# Nanobody substitutions against an EthD family reductase from Actinomycetota

Target sequence: MSKEPQTFAKWVVIWNLPPDTDVEAWEEWYWGHHVPLAIKMPGQVKYTVSKVEHVMYGAGYYRIAEQFFPDMDTLLASINSPEGKAVADDAGEFVVDLQLLASVETDVALDN

Starting nanobody, numbered sequentially rather than by an antibody scheme: EVQLVESGGGLVQAGGSLRLSCVASGIAVEDHLLAWYRQPPGNERDWVATIWGGLKIYADSVKGRFTVSRDNAKNTLYLQMNSLEPEDTATYYCWDFSSNIWGQGTLVTVSS

Modelled complex:
Amino acid sequence: MSKEPQTFAKWVVIWNLPPDTDVEAWEEWYWGHHVPLAIKMPGQVKYTVSKVEHVMYGAGYYRIAEQFFPDMDTLLASINSPEGKAVADDAGEFVVDLQLLASVETDVALDN
Amino acid sequence: EVQLVESGGGLVQAGGSLRLSCVASGIAVEDHLLAWYRQPPGNERDWVATIWGGLKIYADSVKGRFTVSRDNAKNTLYLQMNSLEPEDTATYYCWDFSSNIWGQGTLVTVSS
């Protein structure tokens, strides 16, 4: 029987690319410029980015970014920090269909 | 301690323009993720626009017609509404993400 599961606050960002975007140039900017800014956001304990390979049904998105914080107060302070504002400024018009979510993440123990 | 007060609503003919204001106290509008929502008569509250740093995002139904902005010296969030349609009739609210505080709302009525 699992002991108390660990929980985190999670900032989730989901987006598409604008029409006619040069995908290789966008990825070069993303990894070379945007991600280094996002790393500096205070208080995060984990940061993952993913690229959607297949849309099986429903609205499609290009990428998902997830930043994990010990609690919601830490997440909120990070979003309102100068570093958070720098990330928002850098995104500018490089993304469309943007979704911004703050959620609570609970690790579910797996039977191994 | 956080307060948001909307104003600028009123009756306007279709095709017209209005600018809504949301005066904040207890927070600095420059530092916060802020949004406009609207509640059409007899319906649920719908998201309209979000501002976070330099990032501005809009619901599809208002894109190209509405502009969110802020005046940091007046600690005020704005919603400029152009090319108004009868479907834009609603009570408009501003919202602060980190405090989860809503304003009291300002009514916009667009006549055909």

All structures and binding effects were computed, not measured, and may be mistaken.

## Round 1: L55D

L55D made the nanobody a much poorer predicted binder than the starting design, the first incumbent. In CDR2, L55 had rested against target A88 and L98, whereas the aspartate variant could not be placed reliably on the target. A short, charged side chain probably suited this nonpolar patch badly.

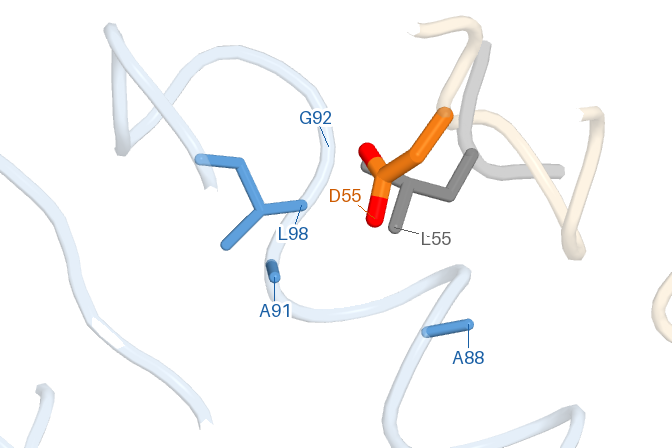
L55D near target A88 and L98, with the old side chain in gray, the new one in orange and target residues in blue. Dashes in these pictures mark polar contacts in a single prediction; the text goes by what most predictions agree on, which may be fewer bonds.

## Round 2: G53Y

G53Y came out behind in the prediction. The CDR2 glycine had only grazed target K85 and D89, and tyrosine left the binding mode uncertain. A bulky ring may have crowded the target helix there.

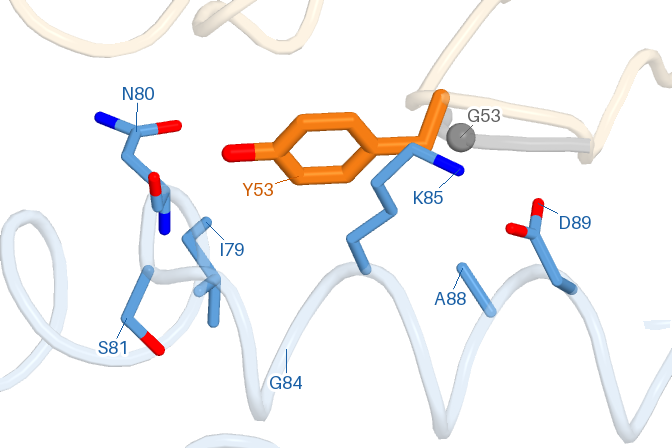
G53Y beside target K85, A88 and D89.

## Round 3: G53R

The predicted effect of G53R was strongly negative. Arginine might in principle have paired with target D89, but the glycine's light contacts gave way to no dependable complex. Crowding or repulsion from target K85 could have been responsible.

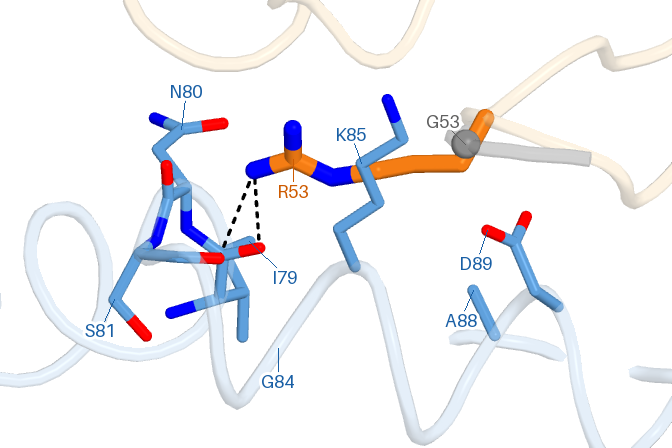
G53R with target K85, A88 and D89.

## Round 4: L55F

L55F was predicted to destabilize the complex. Phenylalanine preserved the nonpolar character of the leucine that met target A88 and L98, yet its variant had no clear binding mode. Shape apparently mattered as well as hydrophobicity.

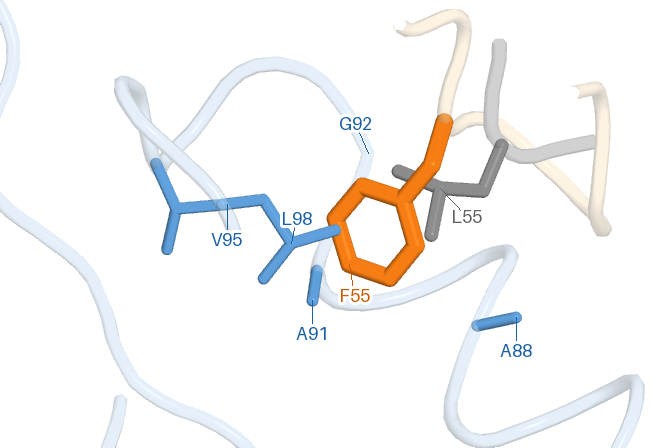
L55F near target A88, G92 and L98.

## Round 5: H32Y

H32Y gave a better predicted binder and became the incumbent. Both histidine and tyrosine at this CDR1 position lay against target N80, so the gain did not come from a new partner for the side chain. The larger ring may have covered the asparagine's flat amide more effectively.

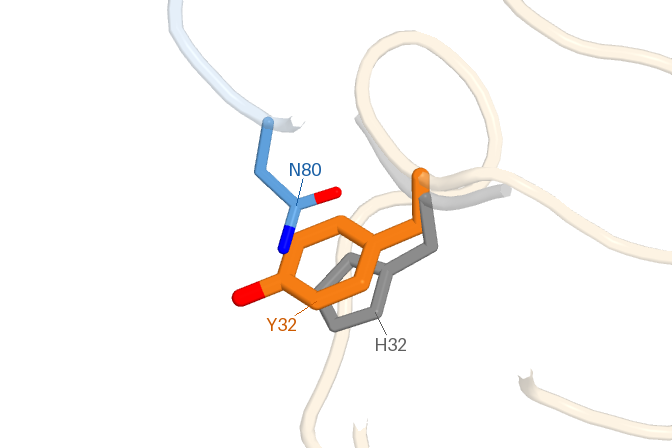
H32Y next to target N80.

## Round 6: Y32Q

Y32Q fell behind the incumbent in the prediction. Glutamine only brushed target N80, where tyrosine had made firm contact. The backbone of binder L33 gained a hydrogen bond to N80, while binder S98 lost the one it had in the incumbent. A flexible amide seemed a poor replacement for the ring's broad surface.

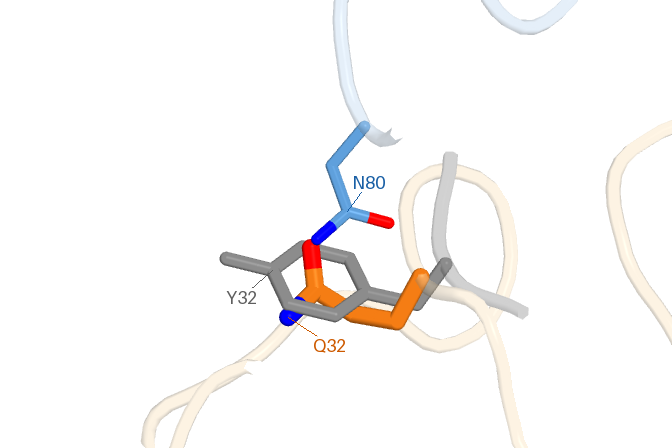
Y32Q alongside target N80.

## Round 7: F97L

F97L left predicted binding essentially unchanged and was not retained. In CDR3, F97 had contacted target W11, L76 and A102, of which leucine kept only L76. Elsewhere, binder L33 gained a backbone hydrogen bond to target N80 and binder W52 reached target L100, possibly offsetting the loss.

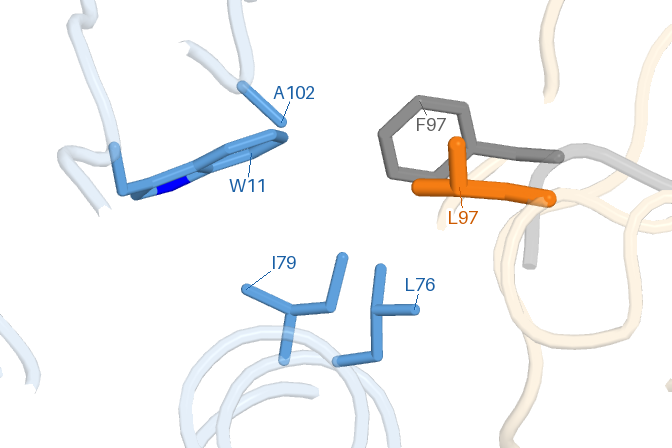
F97L among target W11, L76 and A102.

## Round 8: G53R

On the H32Y background, G53R was predicted to destabilize the complex severely. Glycine had skimmed target K85, A88 and D89, and arginine again yielded no trustworthy arrangement. The improvement in CDR1 had not made this CDR2 position tolerant of a long, charged side chain.

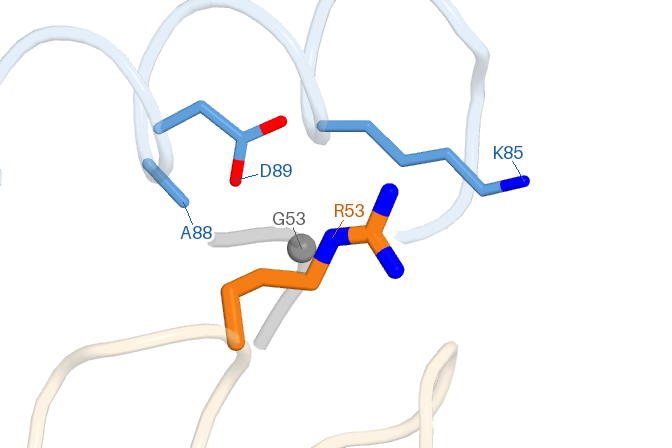
G53R facing target K85, A88 and D89.

## Round 9: F97Y

F97Y came out ahead in the prediction, making H32Y+F97Y the incumbent. Tyrosine gave up phenylalanine's contacts with target W11 and A102 and only grazed L76. However, binder E30 now met target K85, binder W52 reached L100, and the binder L33 backbone hydrogen-bonded to N80.

The benefit may therefore have been indirect, through a slight reseating of the nanobody. The W52 and L33 gains had also appeared with the neutral F97L, so they alone did not explain it.

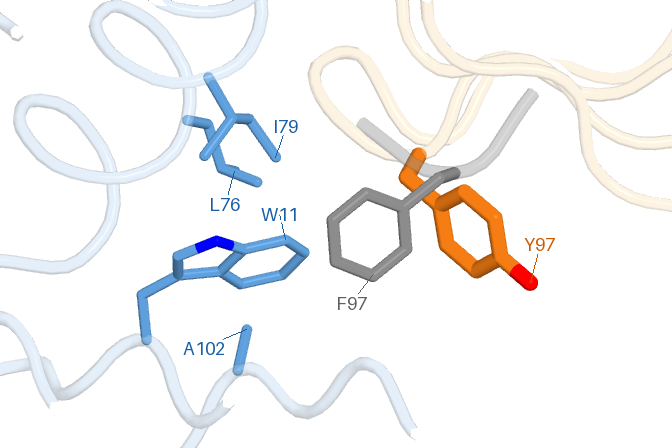
F97Y with target W11, L76 and A102.

## Round 10: Y32N

Y32N produced a far poorer predicted binder. Tyrosine had lain against target N80, but with asparagine the complex could not be modelled with confidence. As with glutamine, an amide capable of hydrogen bonding did not appear to make up for the missing ring.

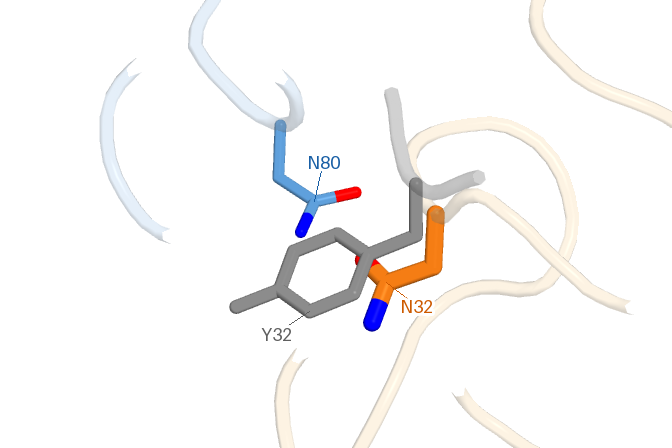
Y32N opposite target N80.

## Round 11: Y32G

For Y32G, the predicted effect was large and negative. Glycine removed the side chain that had covered target N80, and no reliable binding mode remained. Added loop flexibility may have contributed, although the series as a whole pointed to a preference for a large aromatic residue.

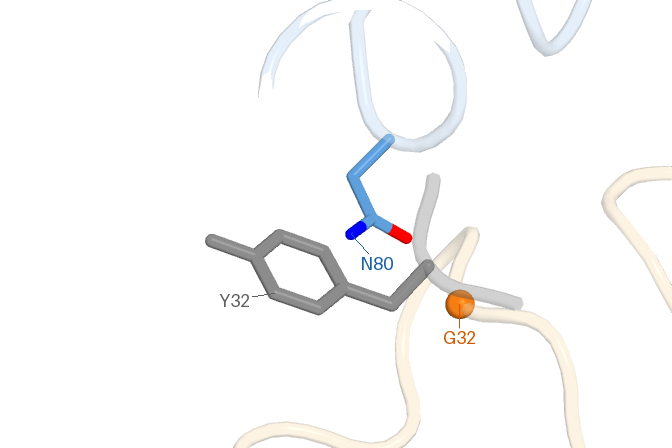
Y32G close to target N80.

## Round 12: S98V

S98V was a poorer predicted binder than the incumbent. The CDR3 serine had contacted target L76 and hydrogen-bonded to N80. Valine touched both residues but had no hydroxyl for that bond, and a branched, nonpolar group beside the asparagine was probably an unfavorable exchange.

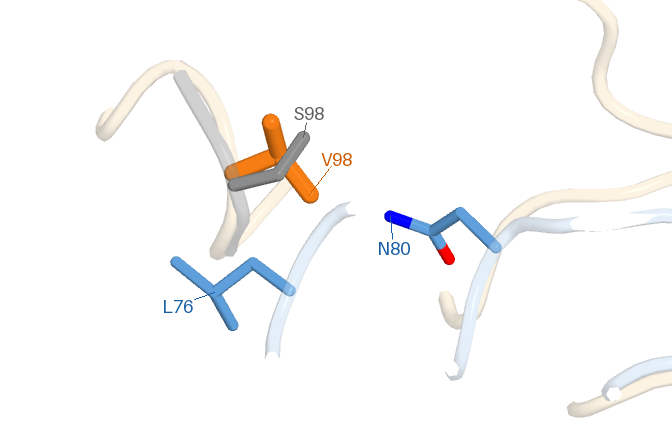
S98V near target L76 and N80.

## Round 13: L55F

Introduced into H32Y+F97Y, L55F came out far behind in the prediction. Phenylalanine kept leucine's contacts with target A88, G92 and L98 and added A91 and V95. This wider footprint did not account for the loss, though the rigid ring may have fitted the patch only with strain.

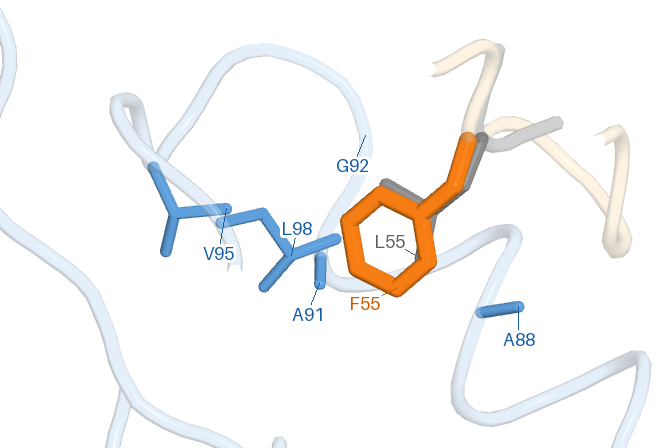
L55F among target A88, A91, G92, V95 and L98.

## Round 14: L33A

L33A was predicted to destabilize the complex greatly. The CDR1 leucine had pressed against target I79 while its backbone hydrogen-bonded to N80, and the alanine variant could not be positioned reliably. Since alanine has the same backbone groups, the lost hydrophobic bulk was the likelier cause.

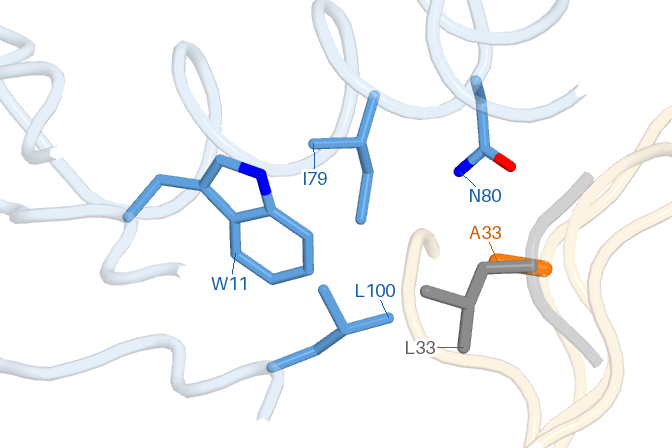
L33A with target W11, I79 and N80.

## Round 15: G53Y

G53Y had a strongly negative predicted effect on the H32Y+F97Y background. Glycine had sat lightly against target K85, A88 and D89, and tyrosine once more left the binding mode unresolved. Those sparse contacts evidently did not signal room for a ring.

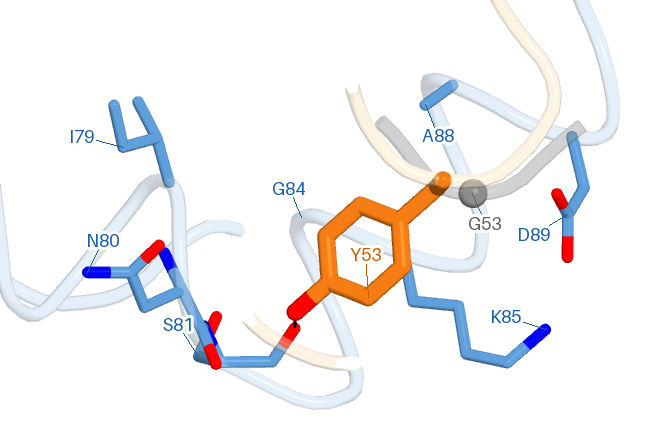
G53Y by target K85, A88 and D89.

## Round 16: D31I

D31I gave a much better predicted binder and was carried forward into the incumbent. The CDR1 aspartate had made only glancing contact with target I79, N80, P82 and K85, whereas isoleucine settled against S81, P82 and K85. It probably matched the proline ring and the aliphatic part of the lysine better than a carboxylate did. Binder S98 lost its hydrogen bond to target N80, showing that this bond was dispensable in the new design.

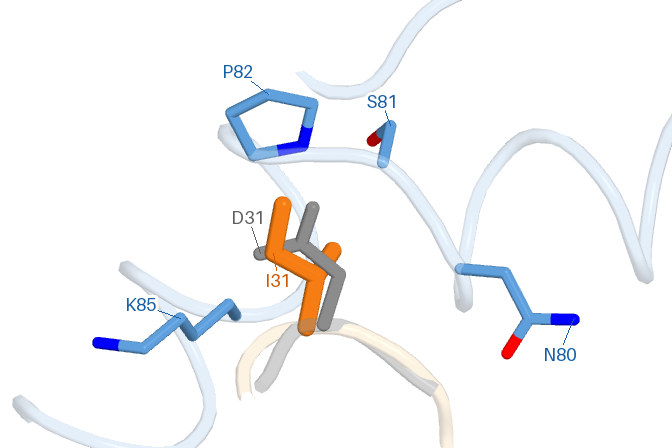
D31I beside target S81, P82 and K85.

## Round 17: G53A

G53A came out well behind in the prediction. Alanine contacted target K85 more firmly than glycine had, and binder S98 regained its hydrogen bond to N80, but binder I31 lost contact with target P82. Even a methyl group may have shifted the nanobody. Together with the tyrosine and arginine variants, this suggested that the position needed glycine's small size or backbone freedom.

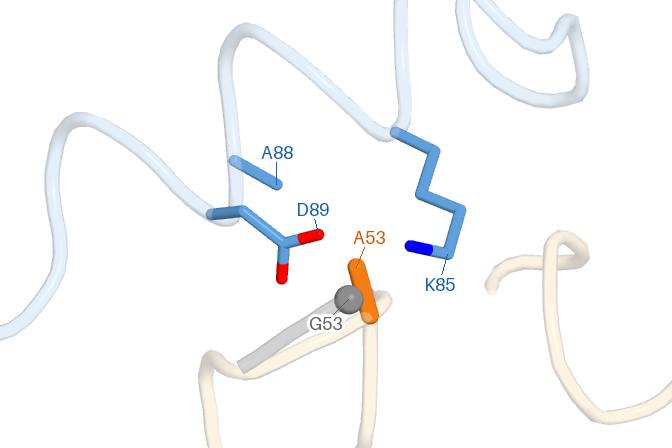
G53A near target K85, A88 and D89.

## Final design

The best design was D31I+H32Y+F97Y, a far better predicted binder than the starting nanobody, with a confidently modelled interface.

Final sequence: EVQLVESGGGLVQAGGSLRLSCVASGIAVEIYLLAWYRQPPGNERDWVATIWGGLKIYADSVKGRFTVSRDNAKNTLYLQMNSLEPEDTATYYCWDYSSNIWGQGTLVTVSS

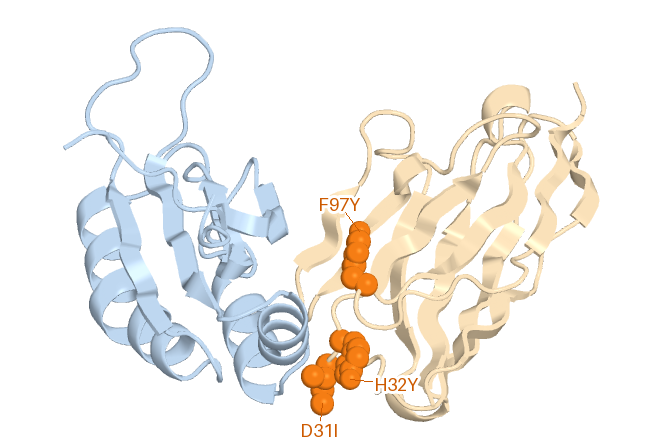
The whole final complex, with the target in pale blue, the nanobody in pale orange and the side chains that differ from the start as orange spheres.

## What the predictions favor

The predictions favor a largely nonpolar interface carried by CDR1 and CDR2. In CDR1, they prefer isoleucine to aspartate at 31, against target S81, P82 and K85, and a large aromatic residue at 32, against N80. Binder L33 supplies hydrophobic bulk against target W11 and I79, along with a backbone hydrogen bond to N80. Amides or glycine at 32 and alanine at 33 are disfavored.

In CDR2, binder W52 spans target W11, I79, G84, A88 and L100 and hydrogen-bonds to the I79 backbone. The binder G54 backbone bonds to target D89, and binder I57 meets target L98 and L100. These three positions were never varied, so their importance rests on modelled contacts alone. Position 53 is best left as glycine, and position 55 favors leucine over aspartate or phenylalanine on the patch around target A88 and L98.

In CDR3, the predictions prefer tyrosine at 97, despite its minimal direct contact, and serine over valine at 98, beside target L76. Overall, they favor closely fitting side chains, while added bulk at binder positions 53 and 55 is to be avoided even when it creates more contact.